The target is a TfoX/Sxy family protein from Clostridia: MGELQRLPNIGKELERQLYEVGITSPEELRRIGSRDAWLRIFAQDPSAGLAKLLALQGAIAGVNRNDLSETTKTNLQTFCSQYKPKRR

The starting antibody Fv, with heavy (HC) and light (LC) chains each numbered sequentially: VH: QVQLVQSGAEVKETGESLNISCKVSGNSINKLLISWVRQMPGNGLEWMGRILAMFSKTNYRPSFQGHVTISADKSTSTAYLQWRSLKASDTAMYYCARLPPFFPPSDDSLEDWNIWGQGTMVTVSS VL: EIVMTQSPLTLPVTPGAPASISCRSSQSLLNVGPYTLLDWYLQKPGQSPQLLIYLGSNRFSGVPDRFSGSGSGTDFTLKISRVEAEDVGVYYCMQKLSGNDFGQGTRLEIK

Here is the predicted structure of the unmutated complex.
Amino acid sequence: MGELQRLPNIGKELERQLYEVGITSPEELRRIGSRDAWLRIFAQDPSAGLAKLLALQGAIAGVNRNDLSETTKTNLQTFCSQYKPKRR
Amino acid sequence: QVQLVQSGAEVKETGESLNISCKVSGNSINKLLISWVRQMPGNGLEWMGRILAMFSKTNYRPSFQGHVTISADKSTSTAYLQWRSLKASDTAMYYCARLPPFFPPSDDSLEDWNIWGQGTMVTVSS
Amino acid sequence: EIVMTQSPLTLPVTPGAPASISCRSSQSLLNVGPYTLLDWYLQKPGQSPQLLIYLGSNRFSGVPDRFSGSGSGTDFTLKISRVEAEDVGVYYCMQKLSGNDFGQGTRLEIK
């Protein structure tokens, strides 16, 4: 078990995806940020969507992704839509 | 400081099995993606596949899937490339490598992101 | 699987002359923000491959500034402004978007 699963919202599969893109600790994830971490995963897995981006931001913030502010959720949704077709 | 040290050259016959190794020194294999690359005599480089040892997660180039097995032993920090039944066309130089990530390096040294083993020459006679 | 196509396959060059090697990918490698997911390698005779250029245009540590990489999308170029005898070897482009496909290699020779 790696260190990343100790963060909220991060399970085994998301930890594996982070390792595959060179992010192996909570400190690295916080430094890189949710948006860049998501882009790295998206490049390898185009099915990555908003839910995963919110999970990463919640992990960085130390909160459940459902507890992120509406402003944060809106900003991340706008970011994610730049790379995804509009149907989600 | 991270080094990949491969097992020695092999001379084998068709139909024999073979297991060649790639030992990671200077760091644990757990956080590394280790690739295997084939170079047939007089030919270019061919990526065969890779393993993320912590998760035992392998990815193969389709042309090699089913012909070779990539594995790792986390306790010995060693990656393996294995054949069940060698063919004459398996004669080649085999490299293990930590290829650079598609993102800028993290806190790790740049030297840790481009590391190749010395190669293992495998000769298969018919 | 992404097909990487290099040209020329053999490149005879007079010492001191410039050289240019082309690499084309079967699909776009510009898929993650500003990053171009293409690296260039040199394999000198009898040696393991060495990284020259990463992410399209960044020189790896210790690589002389006569080497430069450019291009985006599906078309990429490695340039050597003045070829030296030590530059002899086989040059490979490598995509890293999906697995790691190498080009066929370009053998640089002194004529």

Nothing was measured in the lab; all structures and effects on binding are a model's predictions.

## Round 1: HC Ser109→Arg and LC Ser98→Arg

Together, HC Ser109→Arg and LC Ser98→Arg were computed to be favorable, and the variant became the incumbent, the design on which further changes were made. Neither serine had held a lasting contact. LC Arg98 hydrogen-bonded to the backbone of target Ala43, while HC Arg109 found no consistent partner. HC Ser106 also settled against target Arg31. The hydrogen bond may have helped, but neither substitution was tested alone.

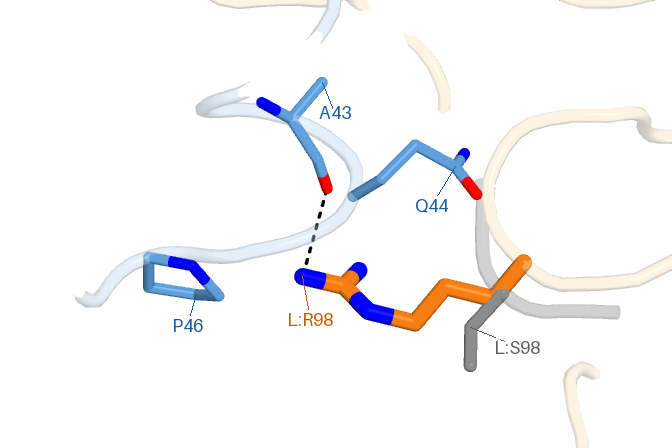
LC Ser98→Arg, with the old side chain in gray, the new one in orange, and target Ala43, Gln44 and Pro46 in blue. These views use one predicted model apiece and draw its polar contacts as dashes; only those that persist from model to model count as bonds in the text.

## Round 2: LC Asn31→Trp

LC Asn31→Trp, in CDR-L1, ranked lower than the incumbent and was dropped. The asparagine had made no stable contact, whereas tryptophan lay against target Phe42 and Ala43. Elsewhere, HC Ser106 lost its packing with target Arg31. An indole suits such nonpolar neighbors, but accommodating its bulk may have disturbed the wider fit.

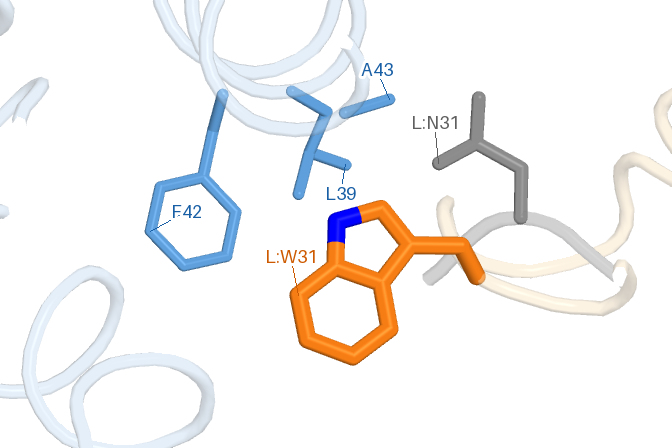
LC Asn31→Trp with target Leu39, Phe42 and Ala43.

## Round 3: HC Leu33→Arg

With HC Leu33→Arg in CDR-H1, predicted binding was weaker, so leucine stayed. It had rested against target Glu20. Arginine kept that contact and added a salt bridge, and HC Leu52 also reached the glutamate. These gains do not explain the result, though the cost of stripping water from the charges may have outweighed their attraction.

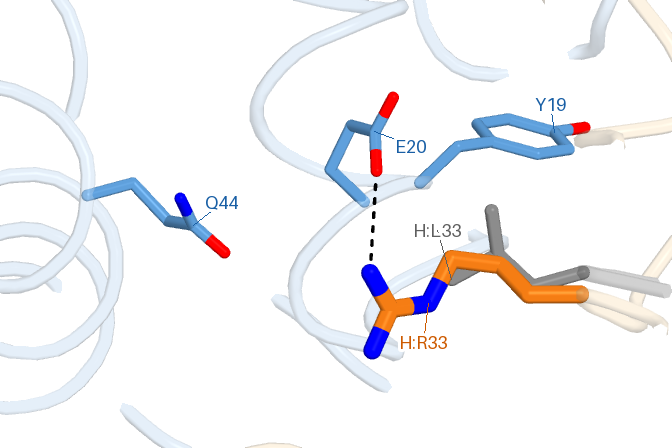
HC Leu33→Arg with target Tyr19, Glu20 and Gln44.

## Round 4: HC Phe55→Glu and HC Asp107→Tyr

Pairing HC Phe55→Glu with HC Asp107→Tyr was predicted to be severely damaging, and neither was kept. In the incumbent, the CDR-H2 phenylalanine lay along target Lys12, Glu15, Arg16 and Tyr19, while the CDR-H3 aspartate sat against the like charge of target Glu28. The variant could not be placed reliably. Taking an aromatic ring off that helix is a plausible cause, although the new tyrosine may share the blame.

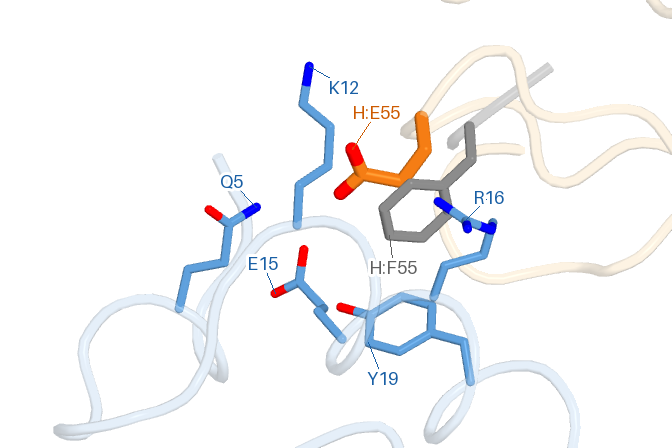
HC Phe55→Glu with target Gln5, Lys12, Glu15, Arg16 and Tyr19.

## Round 5: HC Leu52→Phe

HC Leu52→Phe, in CDR-H2, was computed to be unfavorable and was set aside. Leucine had contacted target Tyr19, and the larger ring spread to target Arg16 and Glu20 as well. HC Ser106 gained a hydrogen bond to target Glu28 but lost its packing with target Arg31. Also gone were the salt bridge from HC Lys57 to target Glu20 and the packing of HC Lys31 against target Thr24. The ring seemingly won its contacts at its neighbors' expense.

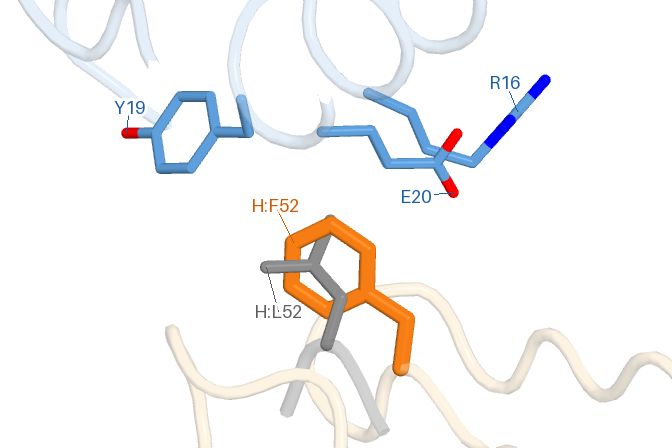
HC Leu52→Phe with target Arg16, Tyr19 and Glu20.

## Round 6: LC Tyr35→Ile

Predicted binding weakened with LC Tyr35→Ile, leaving the incumbent in place. The CDR-L1 tyrosine had only grazed target Asp36, and isoleucine was just as loosely associated with target Arg40. HC Ser106 gained a hydrogen bond to target Glu28. These small changes offer no clear reason for the decline.

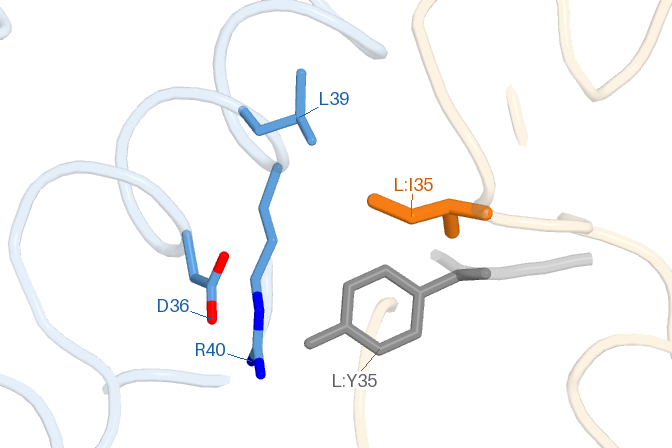
LC Tyr35→Ile with target Asp36, Leu39 and Arg40.

## Round 7: HC Phe103→Thr and LC Gly33→Asp

The variant carrying HC Phe103→Thr and LC Gly33→Asp ranked far lower and was discarded. The CDR-H3 phenylalanine had leaned on target Arg40, and the CDR-L1 glycine had no regular partner. Afterward, the model found no trustworthy arrangement of the complex. Either substitution could have altered its loop, and their effects cannot be separated.

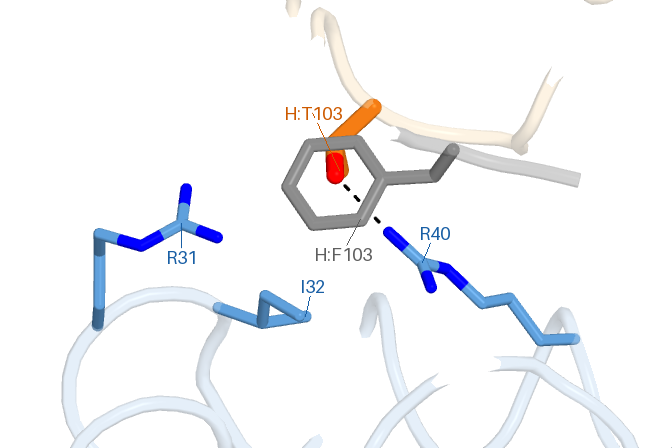
HC Phe103→Thr with target Arg31, Ile32 and Arg40.

## Round 8: HC Phe102→Lys

HC Phe102→Lys, in CDR-H3, was predicted to be tolerated, ranking about level with the incumbent without replacing it. The ring had covered target Val21, Arg40 and Gln44, while lysine merely brushed the glutamine. Packing between HC Ser106 and target Arg31 disappeared, as did a backbone hydrogen bond from LC Leu97 to target Gln44. However, neighboring HC Phe103 picked up target Val21, which may have compensated.

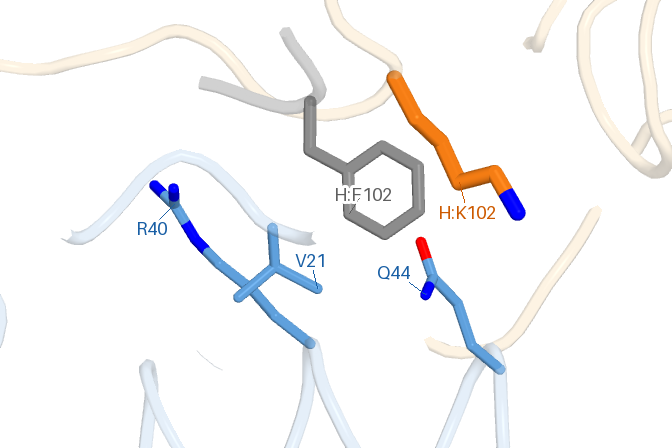
HC Phe102→Lys with target Val21, Arg40 and Gln44.

## Round 9: HC Leu52→Ile

HC Leu52→Ile ranked lower and was not adopted. Isoleucine contacted target Glu20 in place of target Tyr19. LC Tyr35 gained packing with target Arg40, but HC Lys31 lost it with target Thr24, and HC Ser106 with target Arg31. Leucine and isoleucine differ in where they branch, so shape appeared to matter here even at equal size.

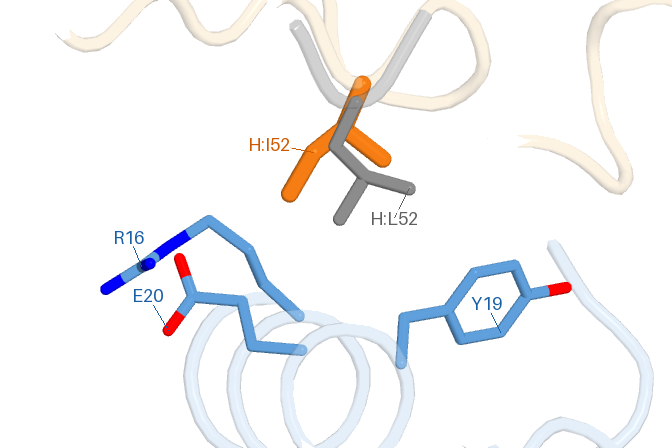
HC Leu52→Ile with target Arg16, Tyr19 and Glu20.

## Round 10: HC Phe103→Pro

With HC Phe103→Pro, predicted binding was much stronger, and this variant became the incumbent. Where phenylalanine had pressed against target Arg40, proline engaged it through a backbone hydrogen bond. HC Pro101 came against target Gln44, and LC Tyr35 against target Arg40. LC Lys96 took over from LC Leu97 in making a backbone hydrogen bond to target Gln44, while HC Ser106 gave up its hydrogen bond and packing with target Arg31.

Proline restricts the backbone, so it may have held CDR-H3 in a shape that offered a carbonyl to the arginine and seated nearby residues better.

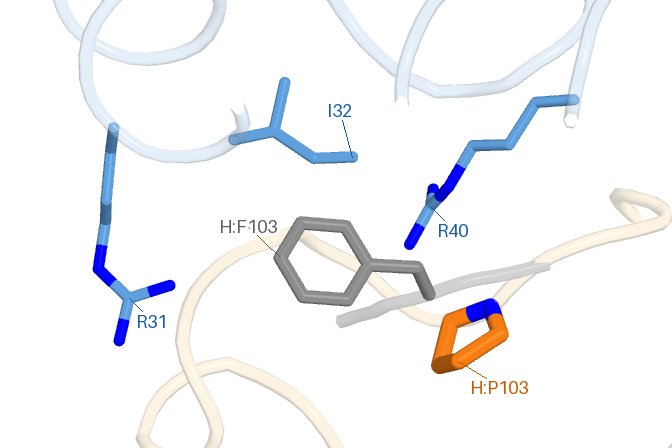
HC Phe103→Pro with target Arg31, Ile32 and Arg40.

## Round 11: LC Asn31→Trp

On the new incumbent, LC Asn31→Trp was computed to be strongly unfavorable and was again dropped. Asparagine had skimmed target Pro46, and tryptophan once more met target Phe42 and Ala43. HC Phe102 gained contact with target Ala43, and LC Tyr35 hydrogen-bonded to target Asp36. Yet HC Lys31, Pro101 and Pro105 lost their packing with target Tyr19, Gln44 and Glu28, respectively. As before, extra bulk on the light chain seemed to unseat the heavy chain.

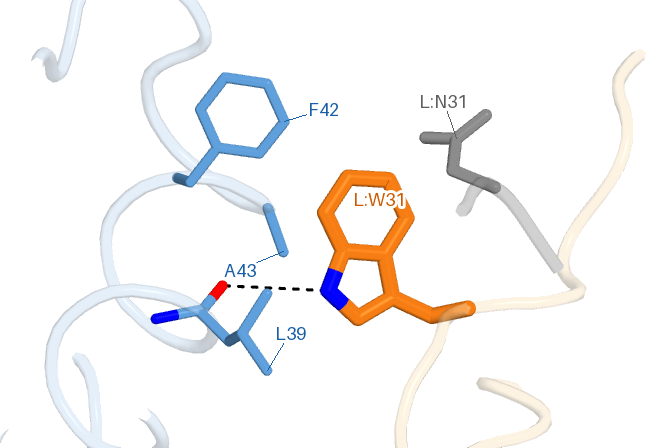
LC Asn31→Trp with target Leu39, Phe42 and Ala43, the old binder overlaid on the new pose.

## Round 12: HC Phe102→Met and LC Asn31→Trp

Combining HC Phe102→Met with LC Asn31→Trp left predicted binding far weaker, so the incumbent stood. Methionine retained target Val21 but not the ring's contacts with target Arg40 and Gln44. Tryptophan traded a faint touch of target Pro46 for packing with target Ala43. LC Leu97 regained its backbone bond to target Gln44, and LC Tyr35 lost target Leu39. Since the tryptophan alone had ranked far lower, methionine's own effect remained unclear.

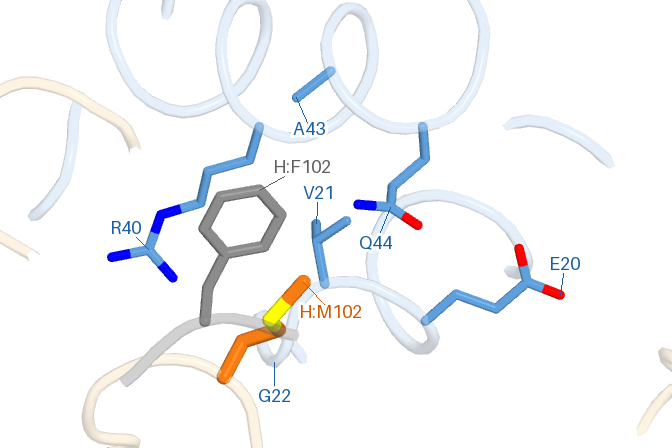
HC Phe102→Met with target Glu20, Val21, Gly22, Arg40, Ala43 and Gln44.

## Round 13: HC Leu52→Pro

HC Leu52→Pro was predicted to be highly damaging and was rejected. Leucine had supported target Tyr19, but the variant had no dependable docked position from which to read contacts. Proline is shorter and lacks a backbone NH, so it may have both removed that support and distorted CDR-H2.

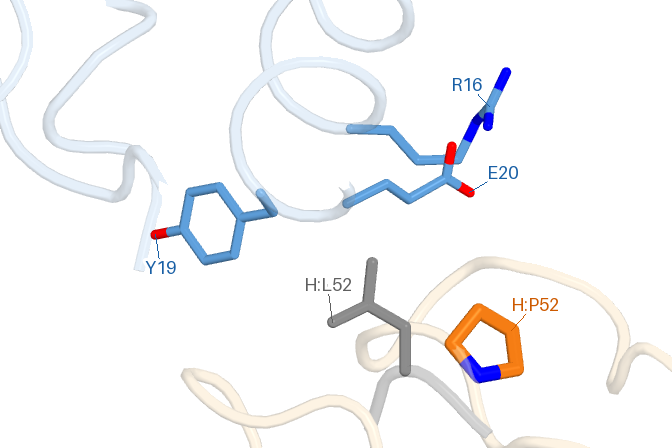
HC Leu52→Pro with target Arg16, Tyr19 and Glu20, the variant overlaid on the earlier design's pose.

## Round 14: HC Pro101→Asn and LC Leu37→Phe

HC Pro101→Asn with LC Leu37→Phe was computed to be roughly neutral, and the incumbent was retained. In CDR-H3, proline's packing with target Gln44 faded to a light touch. In CDR-L1, phenylalanine stayed at the fringe of target Ala43 and Gln44, as leucine had. LC Tyr35 lost its packing with target Leu39 and Arg40. HC Lys31 lost target Tyr19 but gained a hydrogen bond to target Thr24, perhaps offsetting some of the losses.

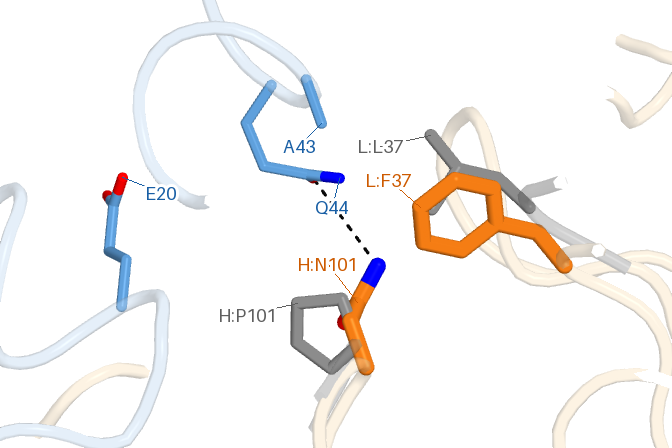
HC Pro101→Asn and LC Leu37→Phe with target Glu20, Ala43 and Gln44.

## Round 15: HC Leu52→His and HC Lys57→His

The CDR-H2 pair HC Leu52→His and HC Lys57→His ranked far lower and went no further. Leucine had met target Tyr19, while lysine had formed a salt bridge with target Glu20 and lain against the similarly charged target Arg16. The variant's placement was too uncertain to interpret. Histidine, polar and mostly uncharged, may have been a poor replacement for either residue or both.

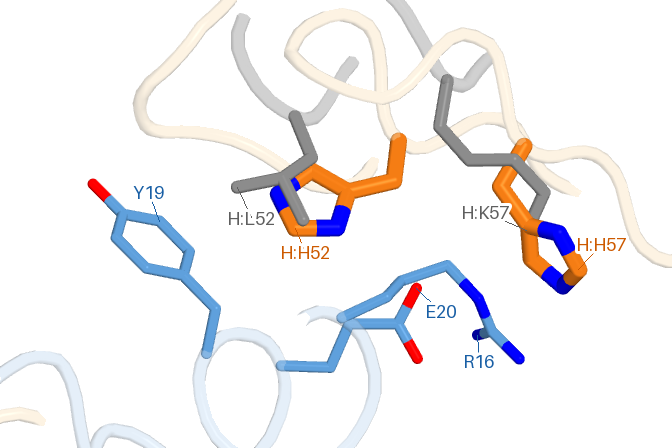
HC Leu52→His and HC Lys57→His with target Arg16, Tyr19 and Glu20.

## Round 16: HC Leu52→Glu

After HC Leu52→Glu, predicted binding was much weaker, and leucine was kept. The antibody adopted a different pose, in which a salt bridge from the glutamate to target Arg35 replaced leucine's contact with target Tyr19. A carboxylate probably fitted the original site badly, given its need for water and the nearby negative charge of target Glu20.

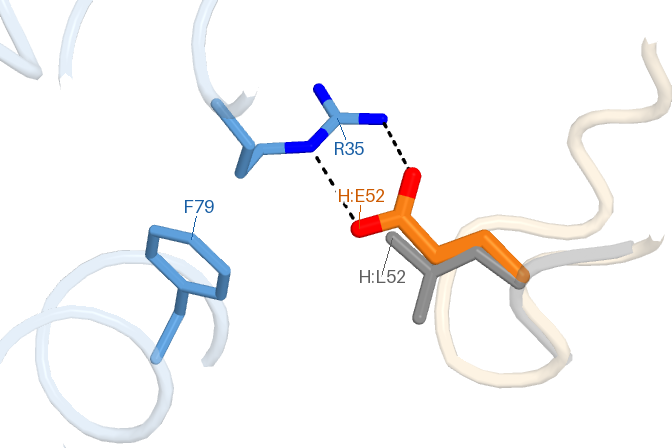
HC Leu52→Glu with target Arg35 and Phe79, the old binder overlaid on the new pose.

## Round 17: HC Leu52→Phe and HC Arg109→Asn

HC Leu52→Phe plus HC Arg109→Asn was computed to be very unfavorable, and neither was carried forward. The ring again extended beyond target Tyr19 to target Arg16 and Glu20, and this time HC Phe55 lost contact with that tyrosine. In CDR-H3, the incumbent's arginine had by now formed a salt bridge with target Glu28, whereas asparagine had no lasting partner. Both crowding and the missing charge pair may have contributed.

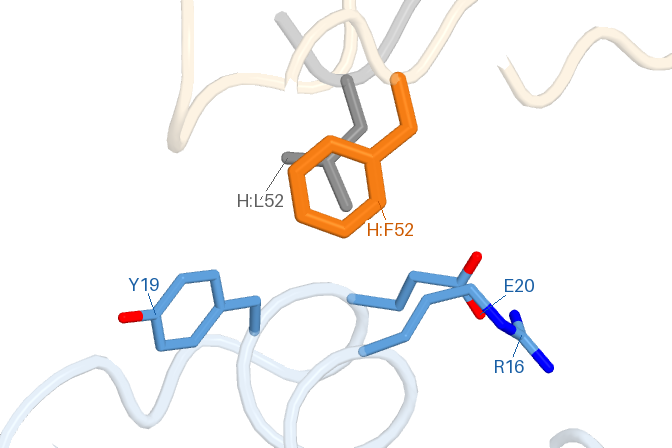
HC Leu52→Phe with target Arg16, Tyr19 and Glu20.

## Round 18: HC Phe102→Ile

HC Phe102→Ile ranked far below the incumbent and was not kept. Isoleucine held on to target Gln44 but missed target Val21 and Arg40. HC Trp113 reached target Gly22, while HC Lys31 lost target Tyr19 and HC Pro105 lost target Glu28. Lysine had been tolerated here when HC Phe103 could cover target Val21; with proline next door, that backup was presumably gone.

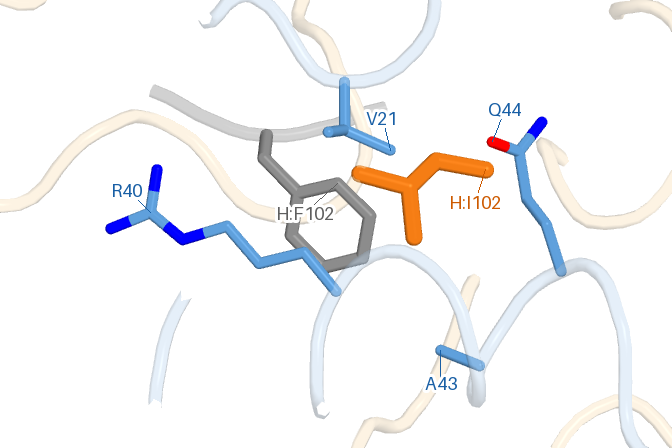
HC Phe102→Ile with target Val21, Arg40, Ala43 and Gln44.

## What this target wants

The best design came from round 10 and carried HC Phe103→Pro, HC Ser109→Arg and LC Ser98→Arg. It ranked far higher than the start, and its interface was modelled with confidence.

Its sequence: VH: QVQLVQSGAEVKETGESLNISCKVSGNSINKLLISWVRQMPGNGLEWMGRILAMFSKTNYRPSFQGHVTISADKSTSTAYLQWRSLKASDTAMYYCARLPPFPPPSDDRLEDWNIWGQGTMVTVSS VL: EIVMTQSPLTLPVTPGAPASISCRSSQSLLNVGPYTLLDWYLQKPGQSPQLLIYLGSNRFSGVPDRFSGSGSGTDFTLKISRVEAEDVGVYYCMQKLRGNDFGQGTRLEIK

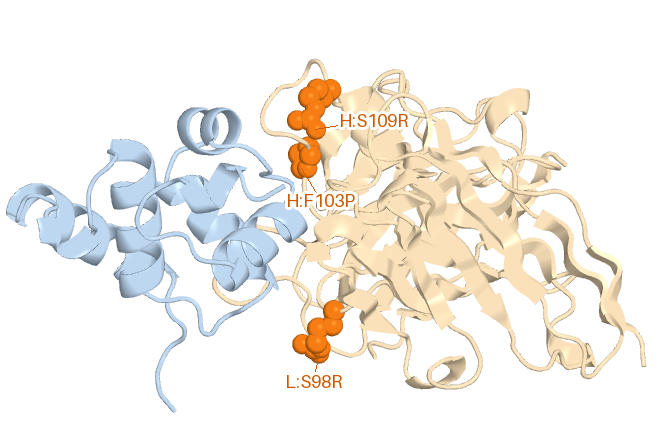
The final complex, with the target in pale blue, the binder in pale orange and side chains that differ from the start as orange spheres.

Along the target helix from Lys12 to Glu20, the predictions favored closely fitting nonpolar side chains: leucine at HC 33 and HC 52, with HC Met54 and the ring of HC Phe55 also gathered around target Tyr19. Every replacement of HC Leu52 ranked lower. HC Lys57 supplied a positive partner for target Glu20, although it and HC Phe55 were changed only in paired substitutions.

Around target Arg40 and Gln44, the predictions favored backbone hydrogen bonds and a proline-rich CDR-H3. HC Pro103 was the only gain traced to a single substitution, and beside it phenylalanine was preferred at HC 102 to span target Val21, Arg40 and Gln44. Tyrosine was preferred to isoleucine at LC 35, and ended up against target Leu39, Arg40 and Ala43. The arginines were favored as a pair, though only HC Arg109, bridging to target Glu28, held a clear contact in the final complex.

The predictions argued against tryptophan at LC 31, arginine at HC 33, and charge, extra bulk or altered shape at HC 52. Several of these made attractive new contacts and still ranked lower, so a local gain is best weighed against what happens across the whole interface.